# Review of a minibinder against a four helix bundle protein

Target, a four helix bundle protein from Candidatus Cloacimonadota: MMHTDLEVYKASMLLVKHVYELAKDFPHDELWGLTSQMKRAATSIPTNIAEGAGRKSKKELLYFLNVSLGSLSELQTQLDIAVMLDFVKDKQKLEATVNISQSVKRQLLSLIKANDKPDSTV

Starting minibinder, 84 residues: MDVLERRLNLLRRFADEIKKKFGNTKIERRIREMAKRFEEQYERIDSPREREKFDRHVKDREESNRSLFKFIQRVADRRARRRR

Here is the predicted structure of the unmutated complex.
């Protein structure tokens, strides 16, 4: 369980790196629009994973993992918007970013499912 | 005034704009799914402390979301003029 938390954190940090690299190709006049939002959404993911991992309560862990999952969903939507607007110049950077985002999503969902139980011994 | 209602209205308007101006059902669906997840997460919050923290997170991103929505509207308007 704790090792899984560390793996998703590492993957989310790699995702942040790829988002920053991808956004370098975006128009400079978008720094306060889509670029800023994507960077904020990306960095929120590992931040909330780390916050949740530091909690002892399953309820608090689930809260922060769900915030991370929400930020990931926001990032994935923003990636799709970037593609729609033709901001993406390097399709290999995009593919790598999307693949990492899906890996983080799968790991978050697995961790949430493993901890998303009411007290089963009522 | 309700944080839940305000966030959902923004997301729904955003989804509508994407579909109306760009015809992009994939992005529209993603935004509607985000709204559904946000609503489900909000309904699970049963502590005033957790609710306040969640509300602040939403508020902190509200200005950026409005700016992005306005940007998308401007892009859509430029595309409409060029196609005329």

Every structure and every binding outcome below was computed; nothing here was measured.

## Helix 1, the first loop and helix 3 around M84, L85 and E74

Round 1 made a single edit to the starting design, F22N, near the end of the binder's helix 1. As for F22N, the binder was predicted to end up binding far worse, so the starting design stayed the incumbent. F22 had lain against the target's M84 and L85, both greasy side chains. With N22 the model could not settle on a reliable placement, so there are no new contacts to read. A likely reason is that asparagine, smaller and polar, is a poor partner for that greasy pair.

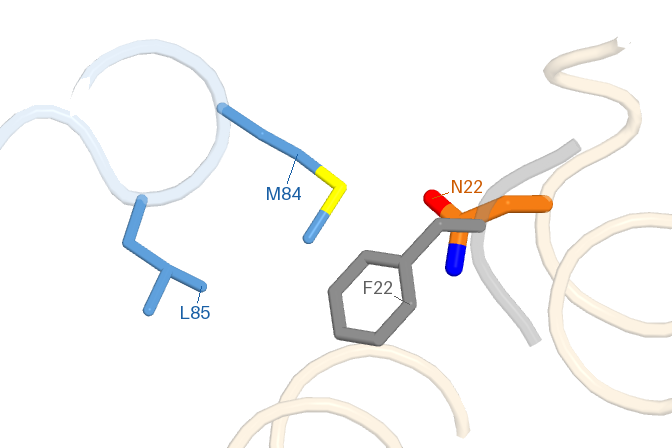
F22N laid onto the earlier design's pose, with the old side chain gray, the new one orange and the target's M84 and L85 blue. These views use one predicted model apiece and draw its polar contacts as dashes; the description keeps to bonds found in a majority of the models.

Round 2 combined N24S in the loop after helix 1 with R61W and I72T in helix 3. Together, N24S, R61W and I72T left the binder an equally good binder, by prediction, and the incumbent was kept. N24 had rested on the target's M84, and S24 hardly reached it. R61 had paired its charge with the target's E74 while sitting near the like-charged R40. W61 instead lay against G70 and hydrogen-bonded to that residue's backbone. T72 touched the target's I81 and L85 more firmly than I72 had. The whole pose shifted too: the binder's F22 lost L85, and I27 traded I81 for T77. Gains and losses may have roughly cancelled, but the edits cannot be judged separately.

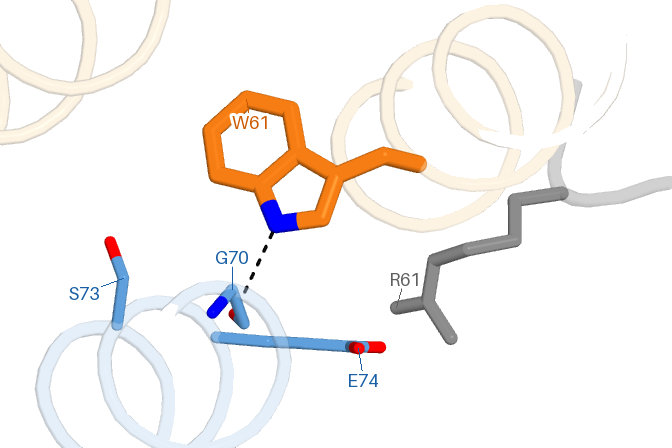
R61W, with the old binder laid onto the new pose, beside the target's G70, S73 and E74.

Round 3 combined R44H in helix 2 with K53G and F71K in helix 3. Per the model, R44H, K53G and F71K together probably impaired recognition of the target severely, and the incumbent stayed. Before the edits, R44 had formed a salt bridge with the target's D116, K53 had sat near the like-charged R55, and F71 had covered L85 and F87. No trustworthy pose came out for the changed binder. Placing a charged lysine where phenylalanine had met greasy L85 and F87 is a plausible contributor, but nothing in this round isolates it.

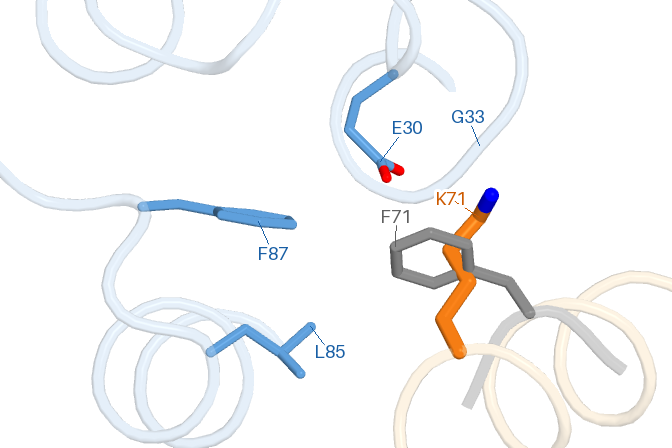
F71K beside the target's E30, G33, L85 and F87.

## Helix 3 at Y63 and helix 1 at E74

Round 4 made one edit, F54L, early in helix 3. The sequence containing F54L was predicted to bind the target with essentially unchanged tightness, and the incumbent remained in place. F54 had lain against the target's Y63, with its own backbone hydrogen-bonded to that residue. L54 kept both contacts. Elsewhere, the binder's R30 gained a hydrogen bond to the target's Q76. Leucine is also greasy, which probably explains why it could stand in for phenylalanine here.

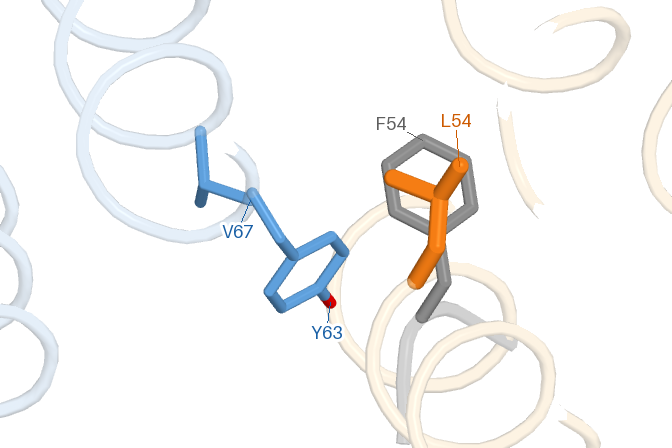
F54L beside the target's Y63 and V67.

Round 5 made one edit, R7K, near the start of helix 1. As for R7K, the binder was predicted to end up binding about as well as before, and the incumbent did not change. R7 had only grazed the target's E74, and K7 did the same. The binder's R78, far along helix 3, picked up a salt bridge with the target's E30. Lysine and arginine are both positively charged, so a loose contact with an acidic residue had little reason to change.

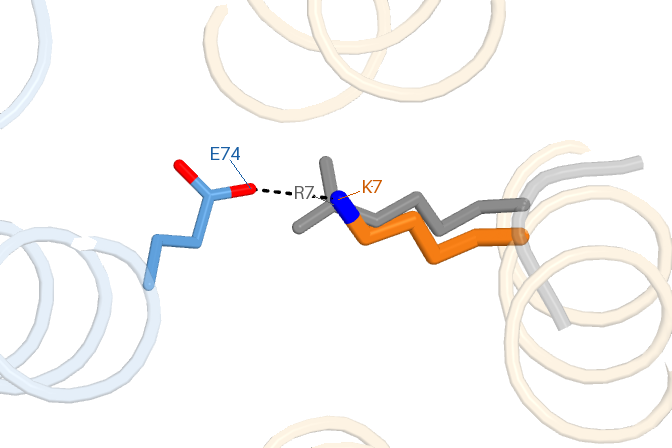
R7K beside the target's E74.

## Helix 2 at S73 and E74

Round 6 paired M34I in helix 2 with R61S in helix 3. The combination of M34I and R61S left the binder a weaker binder, according to the prediction, so neither edit was carried forward. I34 held the same ground as M34, against the target's S73 and E74. S61 lost the salt bridge that R61 had made with E74 and was left only near R40. That lost charge pairing is a possible cause. It cannot be the whole rule, because R61W had lost the same bridge in round 2, in different company, at no clear cost.

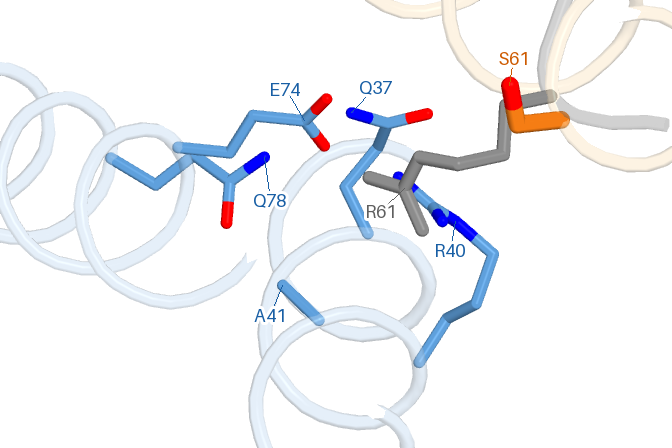
R61S beside the target's Q37, R40, A41, E74 and Q78.

Round 7 combined F14L in helix 1, M34I in helix 2 and F54Y in helix 3, with R61 still in place. Per the model, F14L, M34I and F54Y together probably enhanced recognition of the target, and the design carrying all three became the incumbent. F14 had touched the target's I81, while L14 had no lasting contact. I34 again matched M34 against S73 and E74. Y54 stayed against Y63 but gave up the backbone hydrogen bond there. Elsewhere, the binder's R30 gained a hydrogen bond to Q76, Q41 gained one to N66, and L68 moved onto I81. Those gains may have outweighed the losses, but no single edit can take the credit.

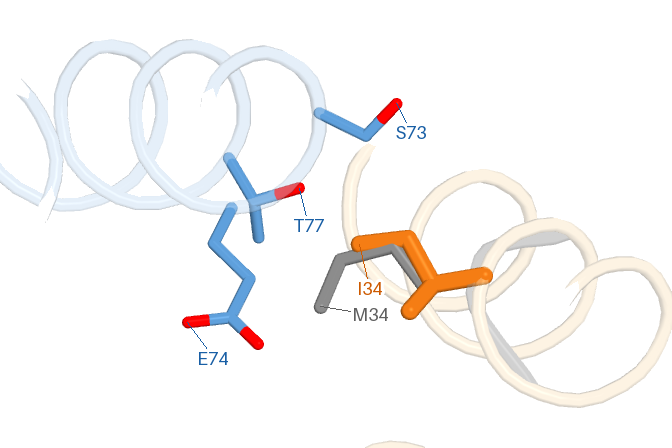
M34I beside the target's S73, E74 and T77.

## The M84 and L85 corner and its neighbors

Round 8 paired F22E, at the end of helix 1, with R78Q, late in helix 3. The sequence containing F22E and R78Q was predicted to bind the target far more loosely, and the incumbent stood. F22 had still been covering the target's M84 and L85, whereas R78 had no lasting contact in this incumbent. The edited binder gave no dependable pose. Glutamate's negative charge is badly matched to two greasy side chains, which agrees with what F22N showed alone, though R78Q was not tested apart from it.

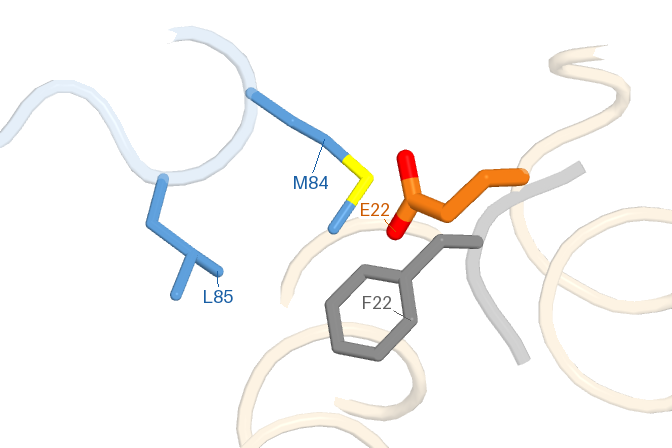
F22E beside the target's M84 and L85.

Round 9 combined F22L, N24F in the neighboring loop and H57Y in helix 3. As for F22L, N24F and H57Y together, the binder was predicted to end up binding far worse, and the incumbent was retained. F22 had met M84 and L85, N24 had met M84, and H57 had met V67, all on the target. Again the model offered no placement to rely on. Leucine is greasy, so polarity cannot be the complaint at position 22. The bulk of phenylalanine in the loop might be, but the contacts do not settle it.

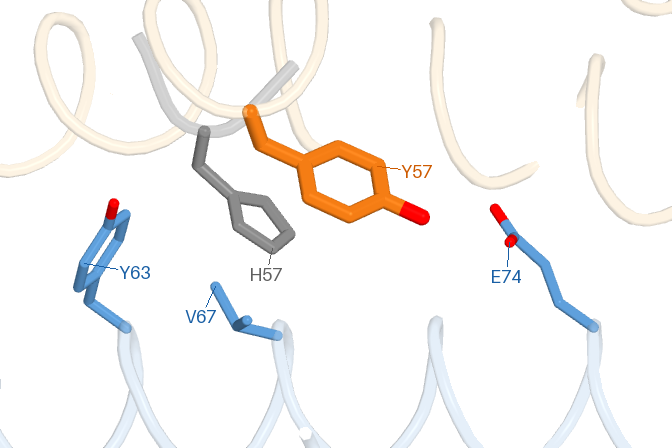
H57Y laid onto the earlier design's pose, beside the target's Y63, V67 and E74.

Round 10 combined N24F in the loop, Q41R in helix 2 and S64K in helix 3. The trio of N24F, Q41R and S64K left the binder a much weaker binder, by prediction, and the incumbent was unchanged. N24 had touched the target's M84, Q41 had hydrogen-bonded to N66, and S64 had hydrogen-bonded to Q37. No reliable pose replaced them. All three edits brought in larger side chains, so crowding is a reasonable suspicion, but the blame cannot be divided among them.

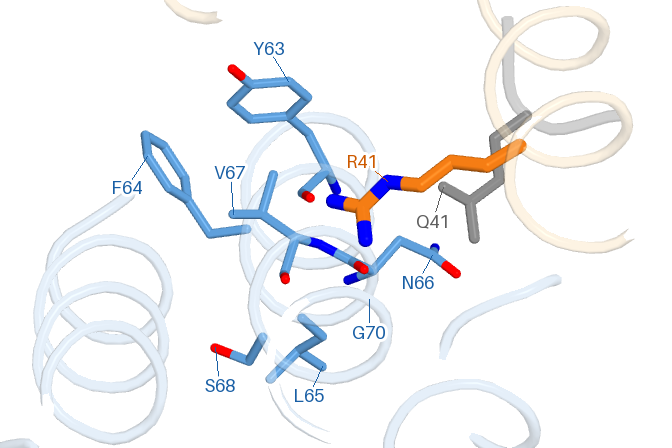
Q41R laid onto the earlier design's pose, beside the target's Y63, F64, L65, N66, V67, S68 and G70.

## Helix 3 along G33, L34 and Q37

Round 11 made one edit, L68I, in helix 3. Per the model, L68I probably enhanced recognition of the target, and it was carried into the new incumbent. L68 had been resting on the target's I81. I68 lay against L34 and Q37 instead, and the binder's neighboring S67 came to touch Q37 as well. Isoleucine and leucine are alike in size and greasiness, so the gain probably came from the change in what the side chain touched rather than from added greasiness.

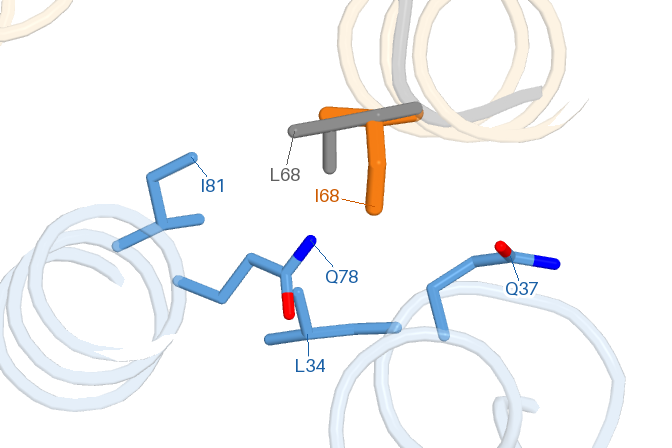
L68I beside the target's L34, Q37, Q78 and I81.

Round 12 made one edit, N65F, also in helix 3. The sequence containing N65F was predicted to bind the target more loosely, and the incumbent kept its place. N65 had only brushed the target's E74, while F65 pressed against both E74 and T77. The binder's I68 and I72 gained contact with Q78 and M84. In exchange, R7 lost its salt bridge with E74, E50 lost its salt bridge with K59, and F22 lost L85. Phenylalanine cannot pair with a charge, so its new contact probably did not repay the lost salt bridges.

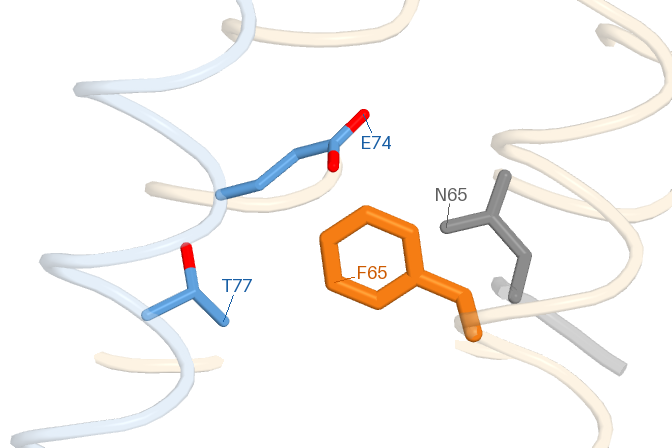
N65F beside the target's E74 and T77.

Round 13 paired S67V in helix 3 with R82E near the binder's far end. As for S67V and R82E, the binder was predicted to end up binding better, and both edits entered the new incumbent. S67 had touched the target's Q37; V67 covered Q37 and G33. Position 82 had no lasting contact with either side chain. Valine's greater greasy surface is the likelier source of the gain, though R82E was never tried alone.

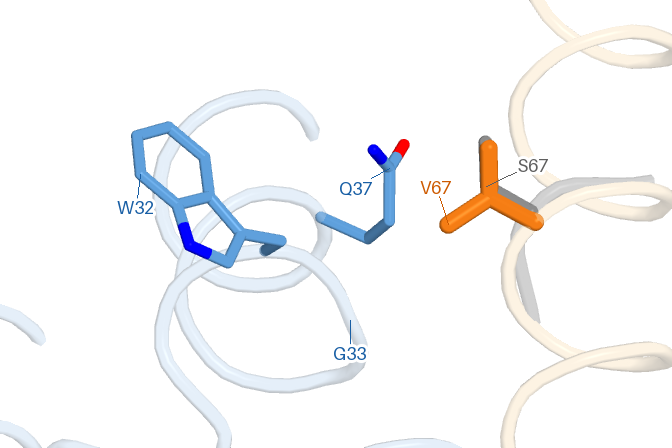
S67V beside the target's W32, G33 and Q37.

## Helix 2 from D80 to L69

Round 14 paired I27K in helix 2 with E50K in helix 3. The pair I27K and E50K left the binder a far weaker binder, by prediction, and the incumbent held. I27 had lain against the target's D80, I81 and M84, and E50 against K59. No credible pose emerged with the lysines. Both changes look unfavorable: K27 would put a charge beside greasy I81 and M84, and K50 would set a positive charge by the target's own lysine. Their separate costs are unknown.

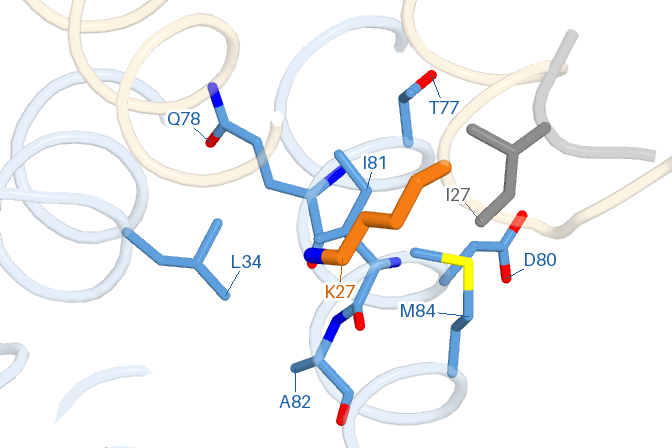
I27K laid onto the earlier design's pose, beside the target's L34, T77, Q78, D80, I81, A82 and M84.

Round 15 combined K26R and R37D in helix 2 with R61S in helix 3. Per the model, K26R, R37D and R61S together probably impaired recognition of the target severely, and the incumbent was not replaced. R26 kept K26's salt bridge with the target's D80. R37 had barely met L69, and D37 met nothing for long. S61 exchanged R61's salt bridge with E74 for a hydrogen bond. Elsewhere, the binder's D60 lost its salt bridge with R40 and N65 lost its hydrogen bond to E74, while K53 gained a salt bridge with E60. The lost polar pairings may have contributed, but the contacts do not fully explain so large a drop.

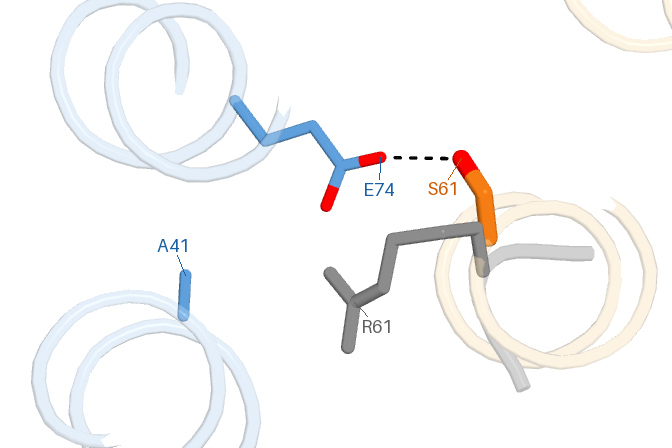
R61S beside the target's A41 and E74.

Round 16 made one edit, R37M, in helix 2. The sequence containing R37M was predicted to bind the target more loosely, and the incumbent was left as it was. M37 lay more firmly against the target's L69 than R37 had, and the binder's R44 gained a salt bridge with D116. Against that, K26 lost its salt bridge with D80, I34 lost E74 and Y54 lost V67. The local greasy contact probably did not make up for those losses.

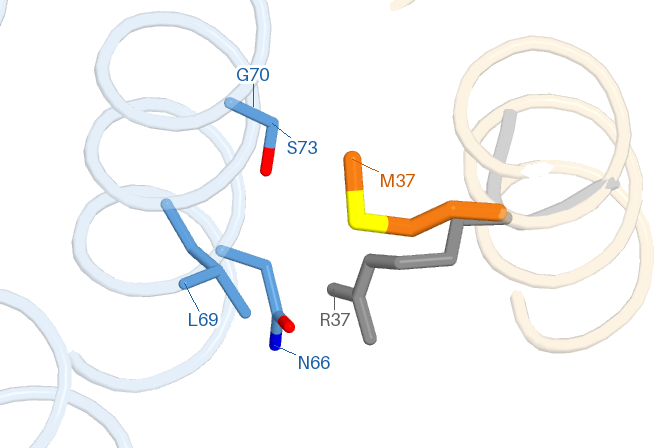
R37M beside the target's N66, L69, G70 and S73.

The best design overall was the one from round 13, predicted to bind far better than the start. It carries F14L, M34I, F54Y, S67V, L68I and R82E: MDVLERRLNLLRRLADEIKKKFGNTKIERRIREIAKRFEEQYERIDSPREREKYDRHVKDREESNRVIFKFIQRVADRRARERR

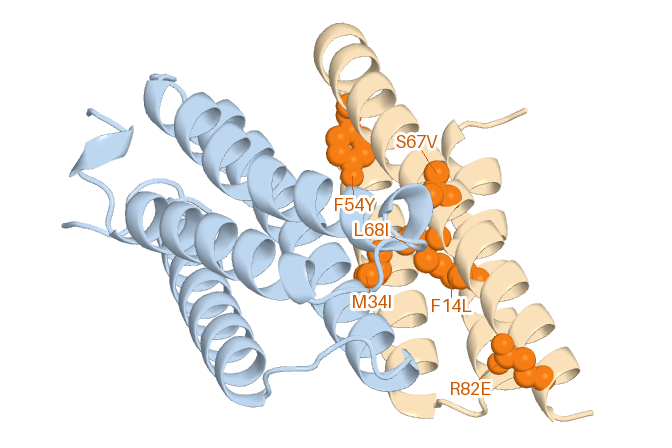
The whole final complex, with the target pale blue, the binder pale orange and the side chains that differ from the start shown as orange spheres.

## What this target wants from a binder

The predictions favor a greasy anchor at the target's M84 and L85. Phenylalanine at binder position 22 is the clearest case: asparagine alone was very costly, and glutamate and leucine appeared only in groups that failed. I27, F71 and V75 extend this greasy surface, and lysine at 27 or 71 is best avoided, though neither was tested alone. In the loop, a small residue at 24 looks safer than phenylalanine, which appeared in two failed groups.

Along G33, L34 and Q37, helix 3 does best with compact, greasy side chains. Isoleucine at 68 helped by itself, and valine at 67 helped alongside R82E. Near Y63, position 54 accepts leucine, and tyrosine belonged to a successful group. Isoleucine at 34 suits S73 and E74, with its own share of the benefit unproven.

Around this surface, charges should oppose the target's. Positive residues at 26 and 30 suit D80, those at 7 and 61 suit E74, and those at 74 and 78 suit E30; D46 suits K59 and D60 suits R40. Lysine can replace arginine at 7. Serine at 61 appeared only in weaker designs, while tryptophan there was tolerated in one group. Keeping N65 and R37 is also favored: phenylalanine at 65 and methionine at 37 each gained local contact yet lowered predicted binding. A new contact is therefore worth weighing against the salt bridges and greasy contacts it may displace elsewhere.